A tyrosine in a loop stands at the middle of this binding site, on the surface of the nitrile hydratase beta subunit domain-containing protein from Pseudomonadota. The binder is a nanobody, a single antibody domain that reaches its target mainly through three loops, CDR1, CDR2 and CDR3. Every structure here is computed, and every effect on binding is read from a prediction model's own scoring of the interface; nothing has been measured.

Target sequence: MTAFAPGDNVLVRDDWPETGGAVHIRTPHYVRGMQGEIRAYLGRFPNPEDLAFARPAPELELYHVAFPLQAIWPEGRGDDEILIEIYETWLARP

Starting nanobody sequence: QVQLVESGGGLVQAGGSLRLSCAVSGRGFIIIEMGWFRQAPGKEREFVATIVRGTGRELYADSVKGRFTISRDTAKNMVFLQMNSLKIEDTALYYCAVLVLTRYGSSYYPDEEDYWGQGTQVTVSS

Here is the predicted structure of the unmutated complex.
Amino acid sequence: MTAFAPGDNVLVRDDWPETGGAVHIRTPHYVRGMQGEIRAYLGRFPNPEDLAFARPAPELELYHVAFPLQAIWPEGRGDDEILIEIYETWLARP
Amino acid sequence: QVQLVESGGGLVQAGGSLRLSCAVSGRGFIIIEMGWFRQAPGKEREFVATIVRGTGRELYADSVKGRFTISRDTAKNMVFLQMNSLKIEDTALYYCAVLVLTRYGSSYYPDEEDYWGQGTQVTVSS
Repeated sequence: MTAFAPGDNVLVRDDWPETGGAVHIRTPHYVRGMQGEIRAYLGRFPNPEDLAFARPAPELELYHVAFPLQAIWPEGRGDDEILIEIYETWLARP
Repeated sequence: QVQLVESGGGLVQAGGSLRLSCAVSGRGFIIIEMGWFRQAPGKEREFVATIVRGTGRELYADSVKGRFTISRDTAKNMVFLQMNSLKIEDTALYYCAVLVLTRYGSSYYPDEEDYWGQGTQVTVSS
């Protein structure tokens, strides 16, 4: 059973570990703190935050998450979306 | 395709100021975020500052907060870094970087590759 299912609303963590030193974070800055919609479950993969530093990397669920384009690019069409791969550790229920 | 050219580096005394510029050119993409990174010899590249195009949200590394200011000119696809109160430890090769989206149908996706310039050298002397 996965943590999220297609159609679920999720909130991207509004957290910024990059300001404090060397880290490797895949979650884009421009969606942090935003609400998105789970579009697909993509599988389980080793956590890239750990792999980048040769640490033991537990597998995490990866999702495609959709966001309204206009939330980030106001000149976009109202029905256009951005699709981003985001690991479960960066997602929460709103 | 996406080309980035940094300028404005140079030699400056500690306590001085420099302003870096980066011009982004090319077609077929939307620039969603622009930023600055730096790399001193023998060290890993580190984050300096970034700005999100749509929201204008700025983020700074703790080591530069209060001294550096990022800004942009969206009409000219340029990003700037005003560096004040420079310290010897700010000496590094400074890179401009952008994140872009590419359209497929009604959906936009981040490109798999980050786009970087060649870097501009900043050297702070005592």

Residues are numbered sequentially along each chain, not by an antibody scheme. The central tyrosine is the target's Tyr30. In the starting model, the binder's Ile32, Val52 and Leu99 all pack against it. Beside it lie the target's His29, which hydrogen-bonds with the binder's Glu33, and Trp73, which is covered by the binder's Ile30 and Arg53. Further along, the binder's CDR3 runs beside a target strand, Glu81 to Ile84, with Tyr108 making backbone hydrogen bonds to Glu81 and Leu83. The starting design is the first current lead.

## Isoleucine 32 to valine

Problem: The binder's Ile32, in CDR1, packs on the target's Tyr30 and Ile72. The mutation isoleucine 32 to valine trims one carbon from a greasy side chain. What does the smaller residue do to binding?

Solution: It is predicted to be strongly beneficial, and the mutant becomes the current lead. Val32 keeps Tyr30 but gives up Ile72. Elsewhere, the binder's Leu101 now reaches Tyr30 and Arg103 forms a salt bridge with Asp80, while Asp62 loses its contacts with Thr19. A plausible reading is that a slimmer residue lets its neighbors settle better.

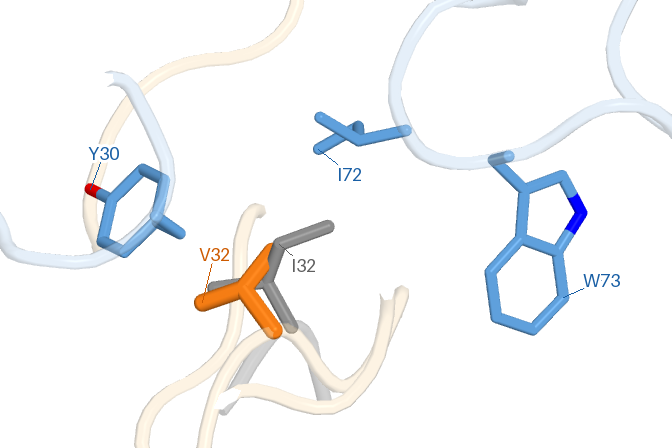
Isoleucine 32 to valine, near target residues Tyr30, Ile72 and Trp73, with the old side chain gray, the new one orange and the target's residues blue. In every panel, a dashed line is a polar contact in that particular model; the description keeps to bonds found in a majority of the models.

## Valine 32 to tryptophan

Problem: Val32 of the current lead touches only the target's Tyr30. The mutation valine 32 to tryptophan puts a large aromatic ring there, facing another aromatic residue. Is the added surface worth its size?

Solution: Predicted affinity is lower, so the valine stays. Trp32 touches both Tyr30 and Ile72, but the binder's Val52 loses His29 and Tyr30, and Arg57 loses Trp16. The ring is probably too bulky for this spot, pushing nearby contacts aside.

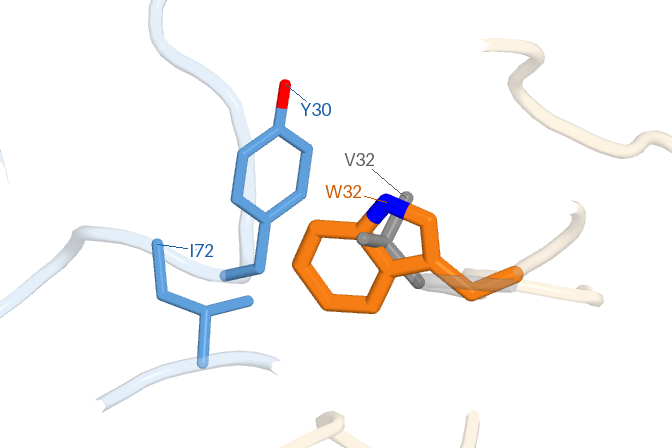
Valine 32 to tryptophan, near target residues Tyr30 and Ile72.

## Valine 32 to leucine

Problem: The same Val32, still packed on Tyr30, now undergoes the mutation valine 32 to leucine. Leucine is greasy too, and only one carbon larger. Does so modest a change matter?

Solution: It is predicted to be strongly deleterious, and the current lead is unchanged. Leu32 contacts Tyr30 and Ile72, and Asp62 regains a backbone hydrogen bond with Thr19, yet Leu101 loses Tyr30. The contact count alone does not account for so large a drop; the likely inference is that leucine's size or shape fits poorly here.

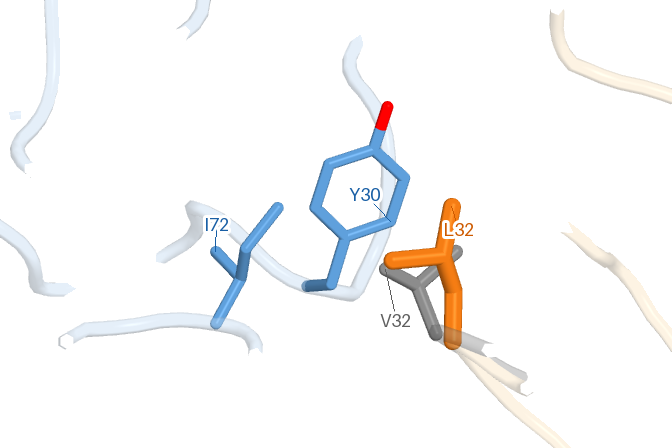
Valine 32 to leucine, near target residues Tyr30 and Ile72.

## Glutamate 33 to threonine, with changes at 103 and 106

Problem: This mutant carries three mutations: glutamate 33 to threonine, arginine 103 to tryptophan and serine 106 to lysine. In the current lead, Glu33 hydrogen-bonds with the target's His29, Arg103 pairs with Asp80 while sitting near the like-charged Arg77, and Ser106 lightly touches Asp80 and Glu81. How does the trio fare?

Solution: Predicted affinity falls, and none of the three is kept. Thr33 makes only slight contact with His29 and Tyr30, Trp103 grazes Asp80, and Lys106 finds no steady partner. Losing polar and charged pairings may explain the result, but the mutant cannot say which mutation is responsible.

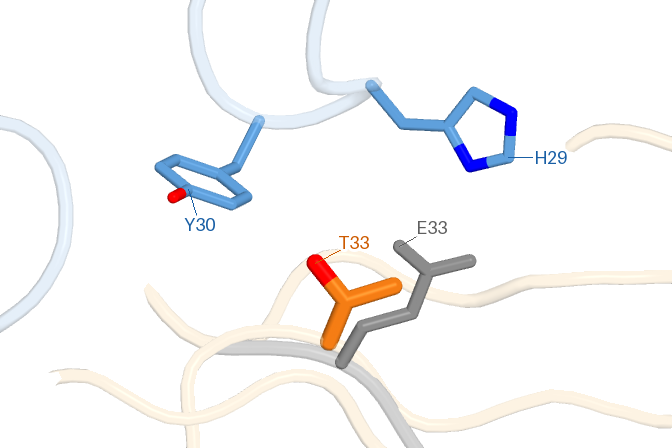
Glutamate 33 to threonine, near target residues His29 and Tyr30.

## Tyrosine 108 to tryptophan

Problem: The binder's Tyr108, in CDR3, packs on the target's Leu69, Asp80 and Ile82, and its backbone bonds to Glu81 and Leu83. The mutation tyrosine 108 to tryptophan exchanges one aromatic residue for a larger one. Can the site use it?

Solution: It is predicted to be beneficial, and Trp108 joins the current lead. Every contact of the tyrosine survives, and the side chain adds a hydrogen bond with Asp80. In exchange, Arg103 loses its salt bridge with Asp80 and Ser107 loses Leu83. The wide ring, still able to hydrogen-bond, probably repays those losses.

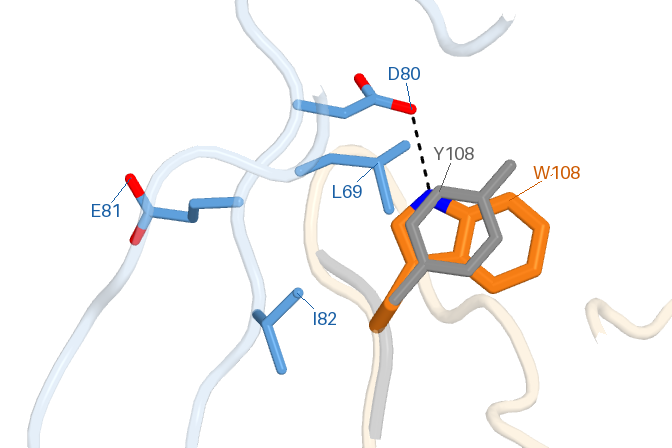
Tyrosine 108 to tryptophan, near target residues Leu69, Asp80, Glu81 and Ile82.

## Glycine 54 to arginine, with changes at 59 and 106

Problem: Three mutations arrive together: glycine 54 to arginine, leucine 59 to tyrosine and serine 106 to leucine. Gly54 lightly touches the target's Ile72, Leu59 brushes Glu18, Thr19 and His29, and Ser106 makes a backbone hydrogen bond with Glu81. What becomes of the interface when all three side chains grow?

Solution: Predicted affinity falls sharply, and the current lead stands. The model does not place this mutant reliably on the target, so there are no new contacts to interpret. The added bulk may be at fault, but which of the three matters remains open.

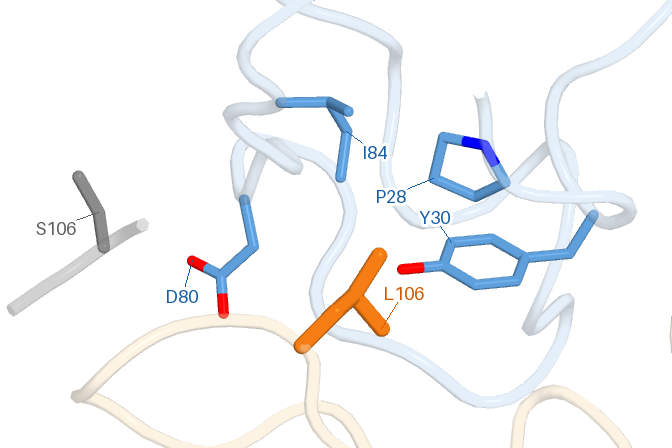
Serine 106 to leucine, with the mutant laid onto the earlier design's pose, near target residues Pro28, Tyr30, Asp80 and Ile84.

## Glycine 54 to asparagine, with changes at 99 and 107

Problem: Another trio: glycine 54 to asparagine, leucine 99 to lysine and serine 107 to threonine. Gly54 has only a light touch on the target's Ile72, Leu99 has no steady contact, and Ser107 lightly meets Glu81 and Leu83. What do these side chains bring?

Solution: The combination is predicted to be beneficial, and all three mutations enter the current lead. Asn54's side chain hydrogen-bonds to the backbone of Tyr30 and packs on Ile72, Thr107 packs on Leu83, and Lys99 still touches nothing steadily. Ile30 also gains Leu69. The new contacts at 54 and 107 are the likely source, though their shares cannot be separated.

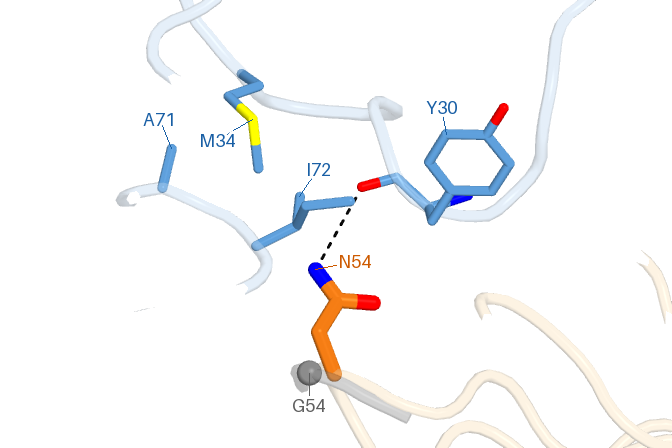
Glycine 54 to asparagine, near target residues Tyr30, Met34, Ala71 and Ile72.

## Leucine 101 to phenylalanine

Problem: The binder's Leu101, in CDR3, packs on the target's Tyr30 and Ile82. The mutation leucine 101 to phenylalanine offers a flat aromatic ring to a greasy neighborhood. Does it settle in?

Solution: It is predicted to be strongly deleterious, and leucine remains. Phe101 actually touches more, reaching Tyr30, Ile72, Ile82 and Ile84, while Ile30 loses Leu69 and Thr107 loses Leu83. The richer contacts do not explain the fall; perhaps the larger ring gains them only by disturbing its surroundings.

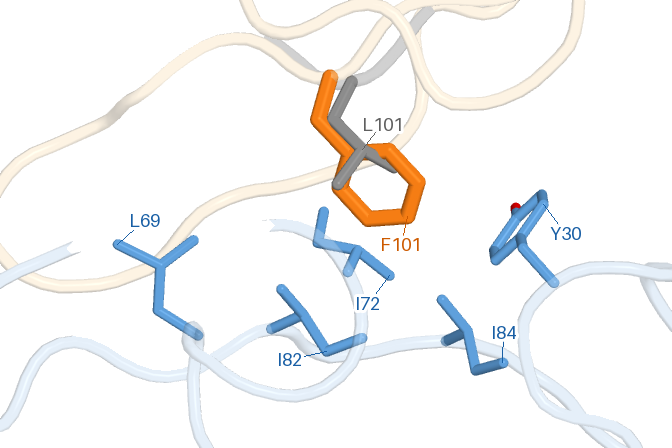
Leucine 101 to phenylalanine, near target residues Tyr30, Leu69, Ile72, Ile82 and Ile84.

## Valine 32 to isoleucine

Problem: Position 32 returns to its original residue, but in a changed setting. Val32 packs on the target's Tyr30, and the mutation valine 32 to isoleucine restores the missing carbon. Does the newer background welcome it?

Solution: Predicted affinity is lower, and valine is retained. Ile32 packs on Tyr30 just as valine does, with no other contact change to explain the loss. The likely inference is that this spot still has little room for extra bulk.

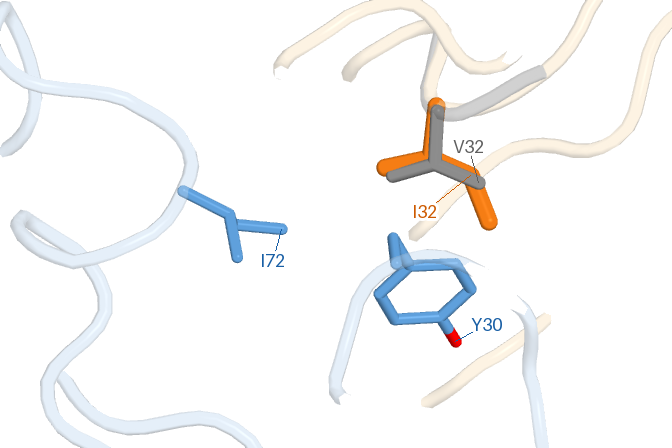
Valine 32 to isoleucine, near target residues Tyr30 and Ile72.

## Serine 106 to asparagine

Problem: Ser106, in CDR3, meets the target through a backbone hydrogen bond with Glu81. The mutation serine 106 to asparagine swaps one small polar side chain for a somewhat larger one. How much does this side chain count?

Solution: The mutation is predicted to be neutral, and the current lead keeps its serine. The backbone bond with Glu81 persists, and no new contact appears. Since that bond belongs to the backbone, the side chain probably matters little as long as it stays modest and polar.

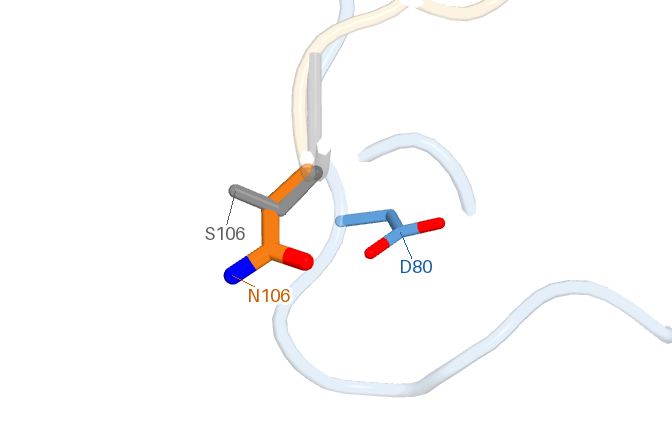
Serine 106 to asparagine, near target residue Asp80.

## Valine 32 to leucine, with changes at 54 and 106

Problem: The mutations are valine 32 to leucine, asparagine 54 to serine and serine 106 to leucine. Val32 packs on the target's Tyr30, Asn54 hydrogen-bonds to the backbone of Tyr30 and packs on Ile72, and Ser106 holds Glu81 by a backbone bond. What is the combined effect?

Solution: This mutant is predicted to be strongly deleterious and is set aside. Leu32 still meets Tyr30 and Ser54 still meets Ile72, but the hydrogen bond from position 54 is gone, as is Leu101's contact with Tyr30. Leu106 keeps the backbone bond. Leucine 32 is a likely contributor, having done badly alone in an earlier lead; the other two cannot be judged separately.

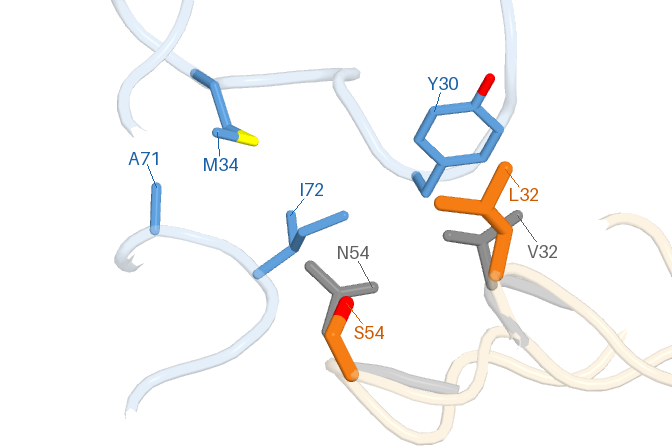
Asparagine 54 to serine and valine 32 to leucine, near target residues Tyr30, Met34, Ala71 and Ile72.

## Leucine 101 to isoleucine

Problem: Leu101 packs on the target's Tyr30 and Ile82. The mutation leucine 101 to isoleucine keeps the same atoms but moves the branch closer to the backbone. Does the site notice?

Solution: Predicted affinity hardly moves, and leucine stays in the current lead. Ile101 holds Ile82 but loses Tyr30. The two residues are equally greasy and equal in size, which probably explains why one stands in for the other.

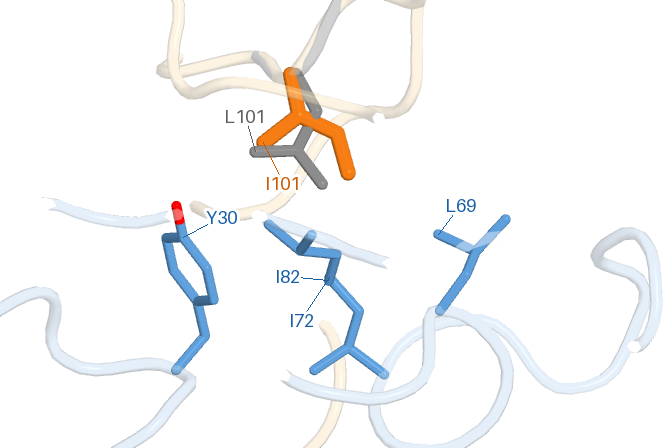
Leucine 101 to isoleucine, near target residues Tyr30, Leu69, Ile72 and Ile82.

## Valine 52 to proline

Problem: Val52, in CDR2, packs on the target's His29 and Tyr30. The mutation valine 52 to proline keeps a compact, greasy residue but ties the side chain back to the backbone. What follows?

Solution: It is predicted to be deleterious, and valine is kept. Pro52 still packs on His29 and Tyr30, while Asn54 gains packing on Tyr30 and Leu59 gains His29. The contacts therefore do not explain the loss; proline's stiffness may suit this loop badly.

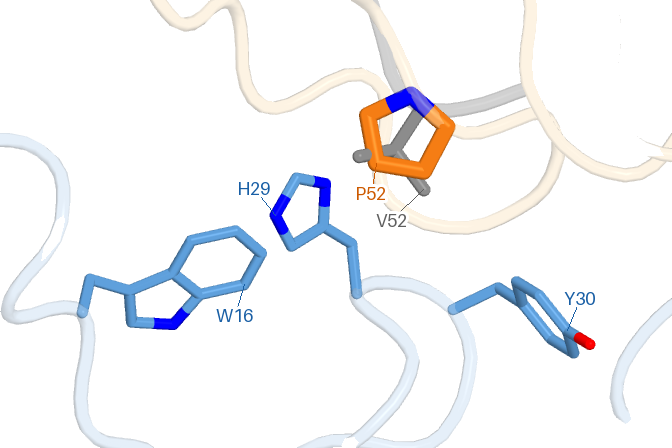
Valine 52 to proline, near target residues Trp16, His29 and Tyr30.

## Glutamate 33 to leucine

Problem: Glu33, in CDR1, hydrogen-bonds with the target's His29 and packs on it. The mutation glutamate 33 to leucine removes the charge but leaves a side chain of middling size. Is packing enough?

Solution: Predicted affinity drops by a large margin, and glutamate stays. Leu33 packs on His29 but cannot hydrogen-bond with it, and Asn54 loses its bond to the backbone of Tyr30. The missing polar partner for His29 is the probable cause.

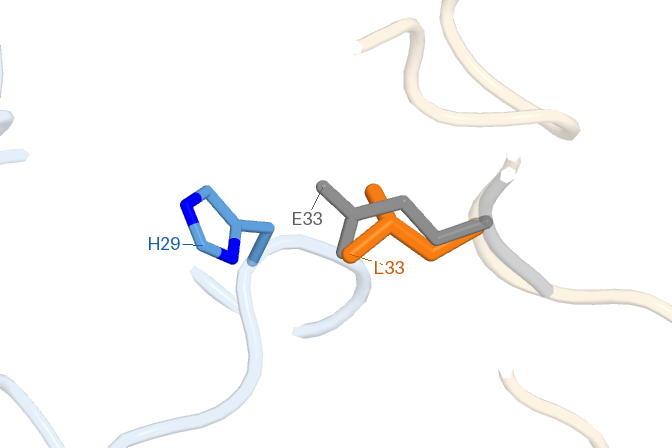
Glutamate 33 to leucine, near target residue His29.

## Glutamate 33 to lysine

Problem: The same Glu33, bonded to the target's His29, now meets the mutation glutamate 33 to lysine. Lysine is long and polar, but positively charged instead of negatively. Can it take over?

Solution: This mutation, too, is predicted to be strongly deleterious, and the current lead is unchanged. Lys33 makes only slight contact with His29, and the hydrogen bond disappears. Reversing the charge beside a histidine, which can itself become positive, is a likely reason.

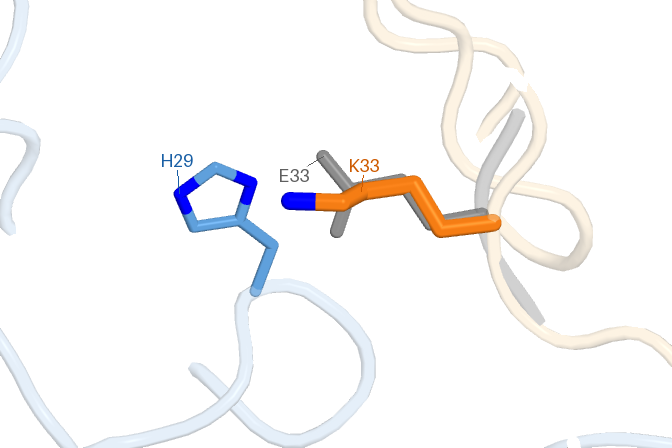
Glutamate 33 to lysine, near target residue His29.

## Valine 32 to histidine

Problem: Val32 packs on the target's Tyr30, with Trp73 not far off. The mutation valine 32 to histidine introduces a polar aromatic ring near two other aromatic residues. How does it compare?

Solution: Predicted affinity is lower, and valine holds its place. His32 touches Tyr30 and Trp73, Arg53 gains a salt bridge with Glu75, and Asn54 packs on both aromatics. Yet Thr107 loses Leu83 and Pro110 loses Ile84. A larger, more polar residue probably suits this snug spot less well.

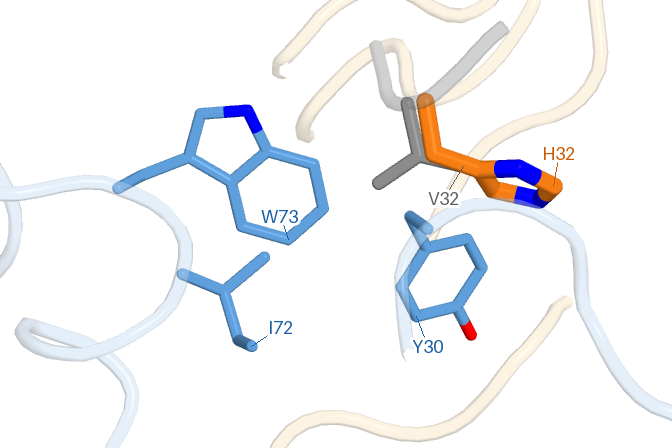
Valine 32 to histidine, near target residues Tyr30, Ile72 and Trp73.

## Isoleucine 30 to valine

Problem: Ile30, in CDR1, packs on the target's Leu69 and Trp73. The mutation isoleucine 30 to valine makes it one carbon smaller. What does the trim cost or gain?

Solution: The change is predicted to be neutral, and isoleucine stays. Val30 keeps Trp73 and loses Leu69. The retained greasy contact with the tryptophan is probably the part that counts.

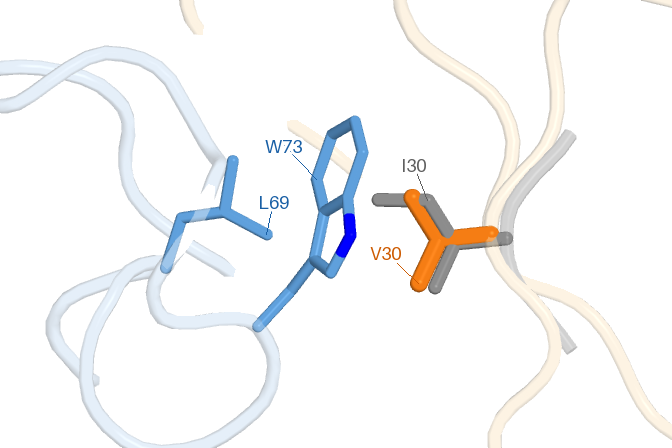
Isoleucine 30 to valine, near target residues Leu69 and Trp73.

## Threonine 107 to glycine

Problem: Thr107, in CDR3, packs on the target's Leu83. The mutation threonine 107 to glycine removes the side chain altogether. Is it needed?

Solution: Predicted affinity falls, so threonine remains. Gly107 makes only light contact with Glu81 and Leu83. The lost packing on Leu83 is the likely cause, although glycine also makes a loop more flexible.

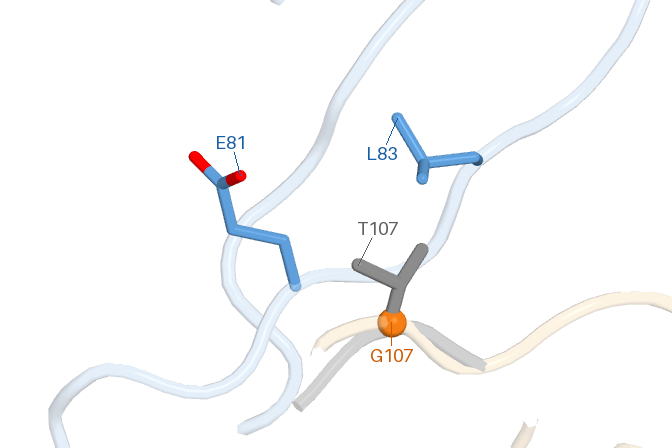
Threonine 107 to glycine, near target residues Glu81 and Leu83.

## Threonine 107 to asparagine, with changes at 53 and 106

Problem: The mutations are arginine 53 to histidine, serine 106 to glycine and threonine 107 to asparagine. Arg53 packs on the target's Trp73, Ser106 has its backbone bond with Glu81, and Thr107 packs on Leu83. Does the interface absorb all three?

Solution: The mutant is predicted to be deleterious, and the current lead is kept. His53 has no steady contact, Gly106 loses the bond and only grazes Asp80, while Asn107 still packs on Leu83. Arg103 regains its salt bridge with Asp80, but Pro110 loses Ile84. The lost contacts at 53 and 106 may be to blame, though the mutations cannot be told apart.

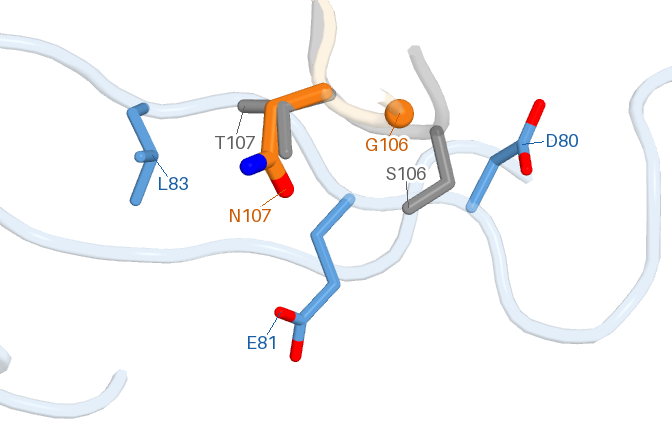
Threonine 107 to asparagine and serine 106 to glycine, near target residues Asp80, Glu81 and Leu83.

## The overall best design

The best design is the lead formed by glycine 54 to asparagine, leucine 99 to lysine and serine 107 to threonine, added to valine 32 and tryptophan 108. Its predicted affinity is far higher than the starting design's.

Final nanobody sequence: QVQLVESGGGLVQAGGSLRLSCAVSGRGFIIVEMGWFRQAPGKEREFVATIVRNTGRELYADSVKGRFTISRDTAKNMVFLQMNSLKIEDTALYYCAVKVLTRYGSTWYPDEEDYWGQGTQVTVSS

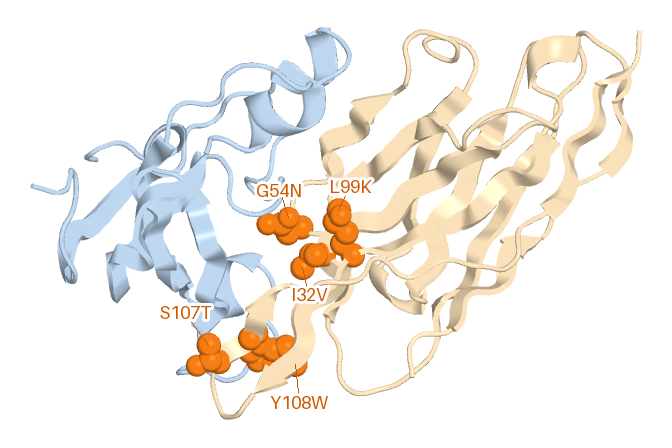
The whole final complex, with the target pale blue, the binder pale orange and the side chains that differ from the start shown as orange spheres.

## What this target wants from a binder

The predictions favor a compact, greasy residue at binder position 32, against the target's Tyr30. Valine does better than isoleucine, leucine, tryptophan or histidine, even where those touch more. Position 33 calls for glutamate to hydrogen-bond with His29: leucine and lysine each cost a great deal alone, and threonine appears only in a losing trio.

Along the target's strand, position 108 favors tryptophan, which covers Leu69 and Ile82 and bonds with Asp80. Position 101 accepts leucine or isoleucine but not phenylalanine. Position 107 needs a side chain that packs on Leu83, and threonine serves better than glycine. At 106, serine and asparagine are equivalent, and the backbone bond to Glu81 seems to be the useful feature.

At position 30, isoleucine or valine can cover Trp73. Position 52 prefers valine to proline. Asparagine 54 looks helpful through Tyr30 and Ile72, but it was only ever tested alongside other mutations, as were the changes at 53, 59, 99 and 103, so those lessons stay tentative.

The things to avoid are extra bulk at 32 and 101, loss of the negative charge at 33, and the assumption that more contacts mean stronger predicted binding.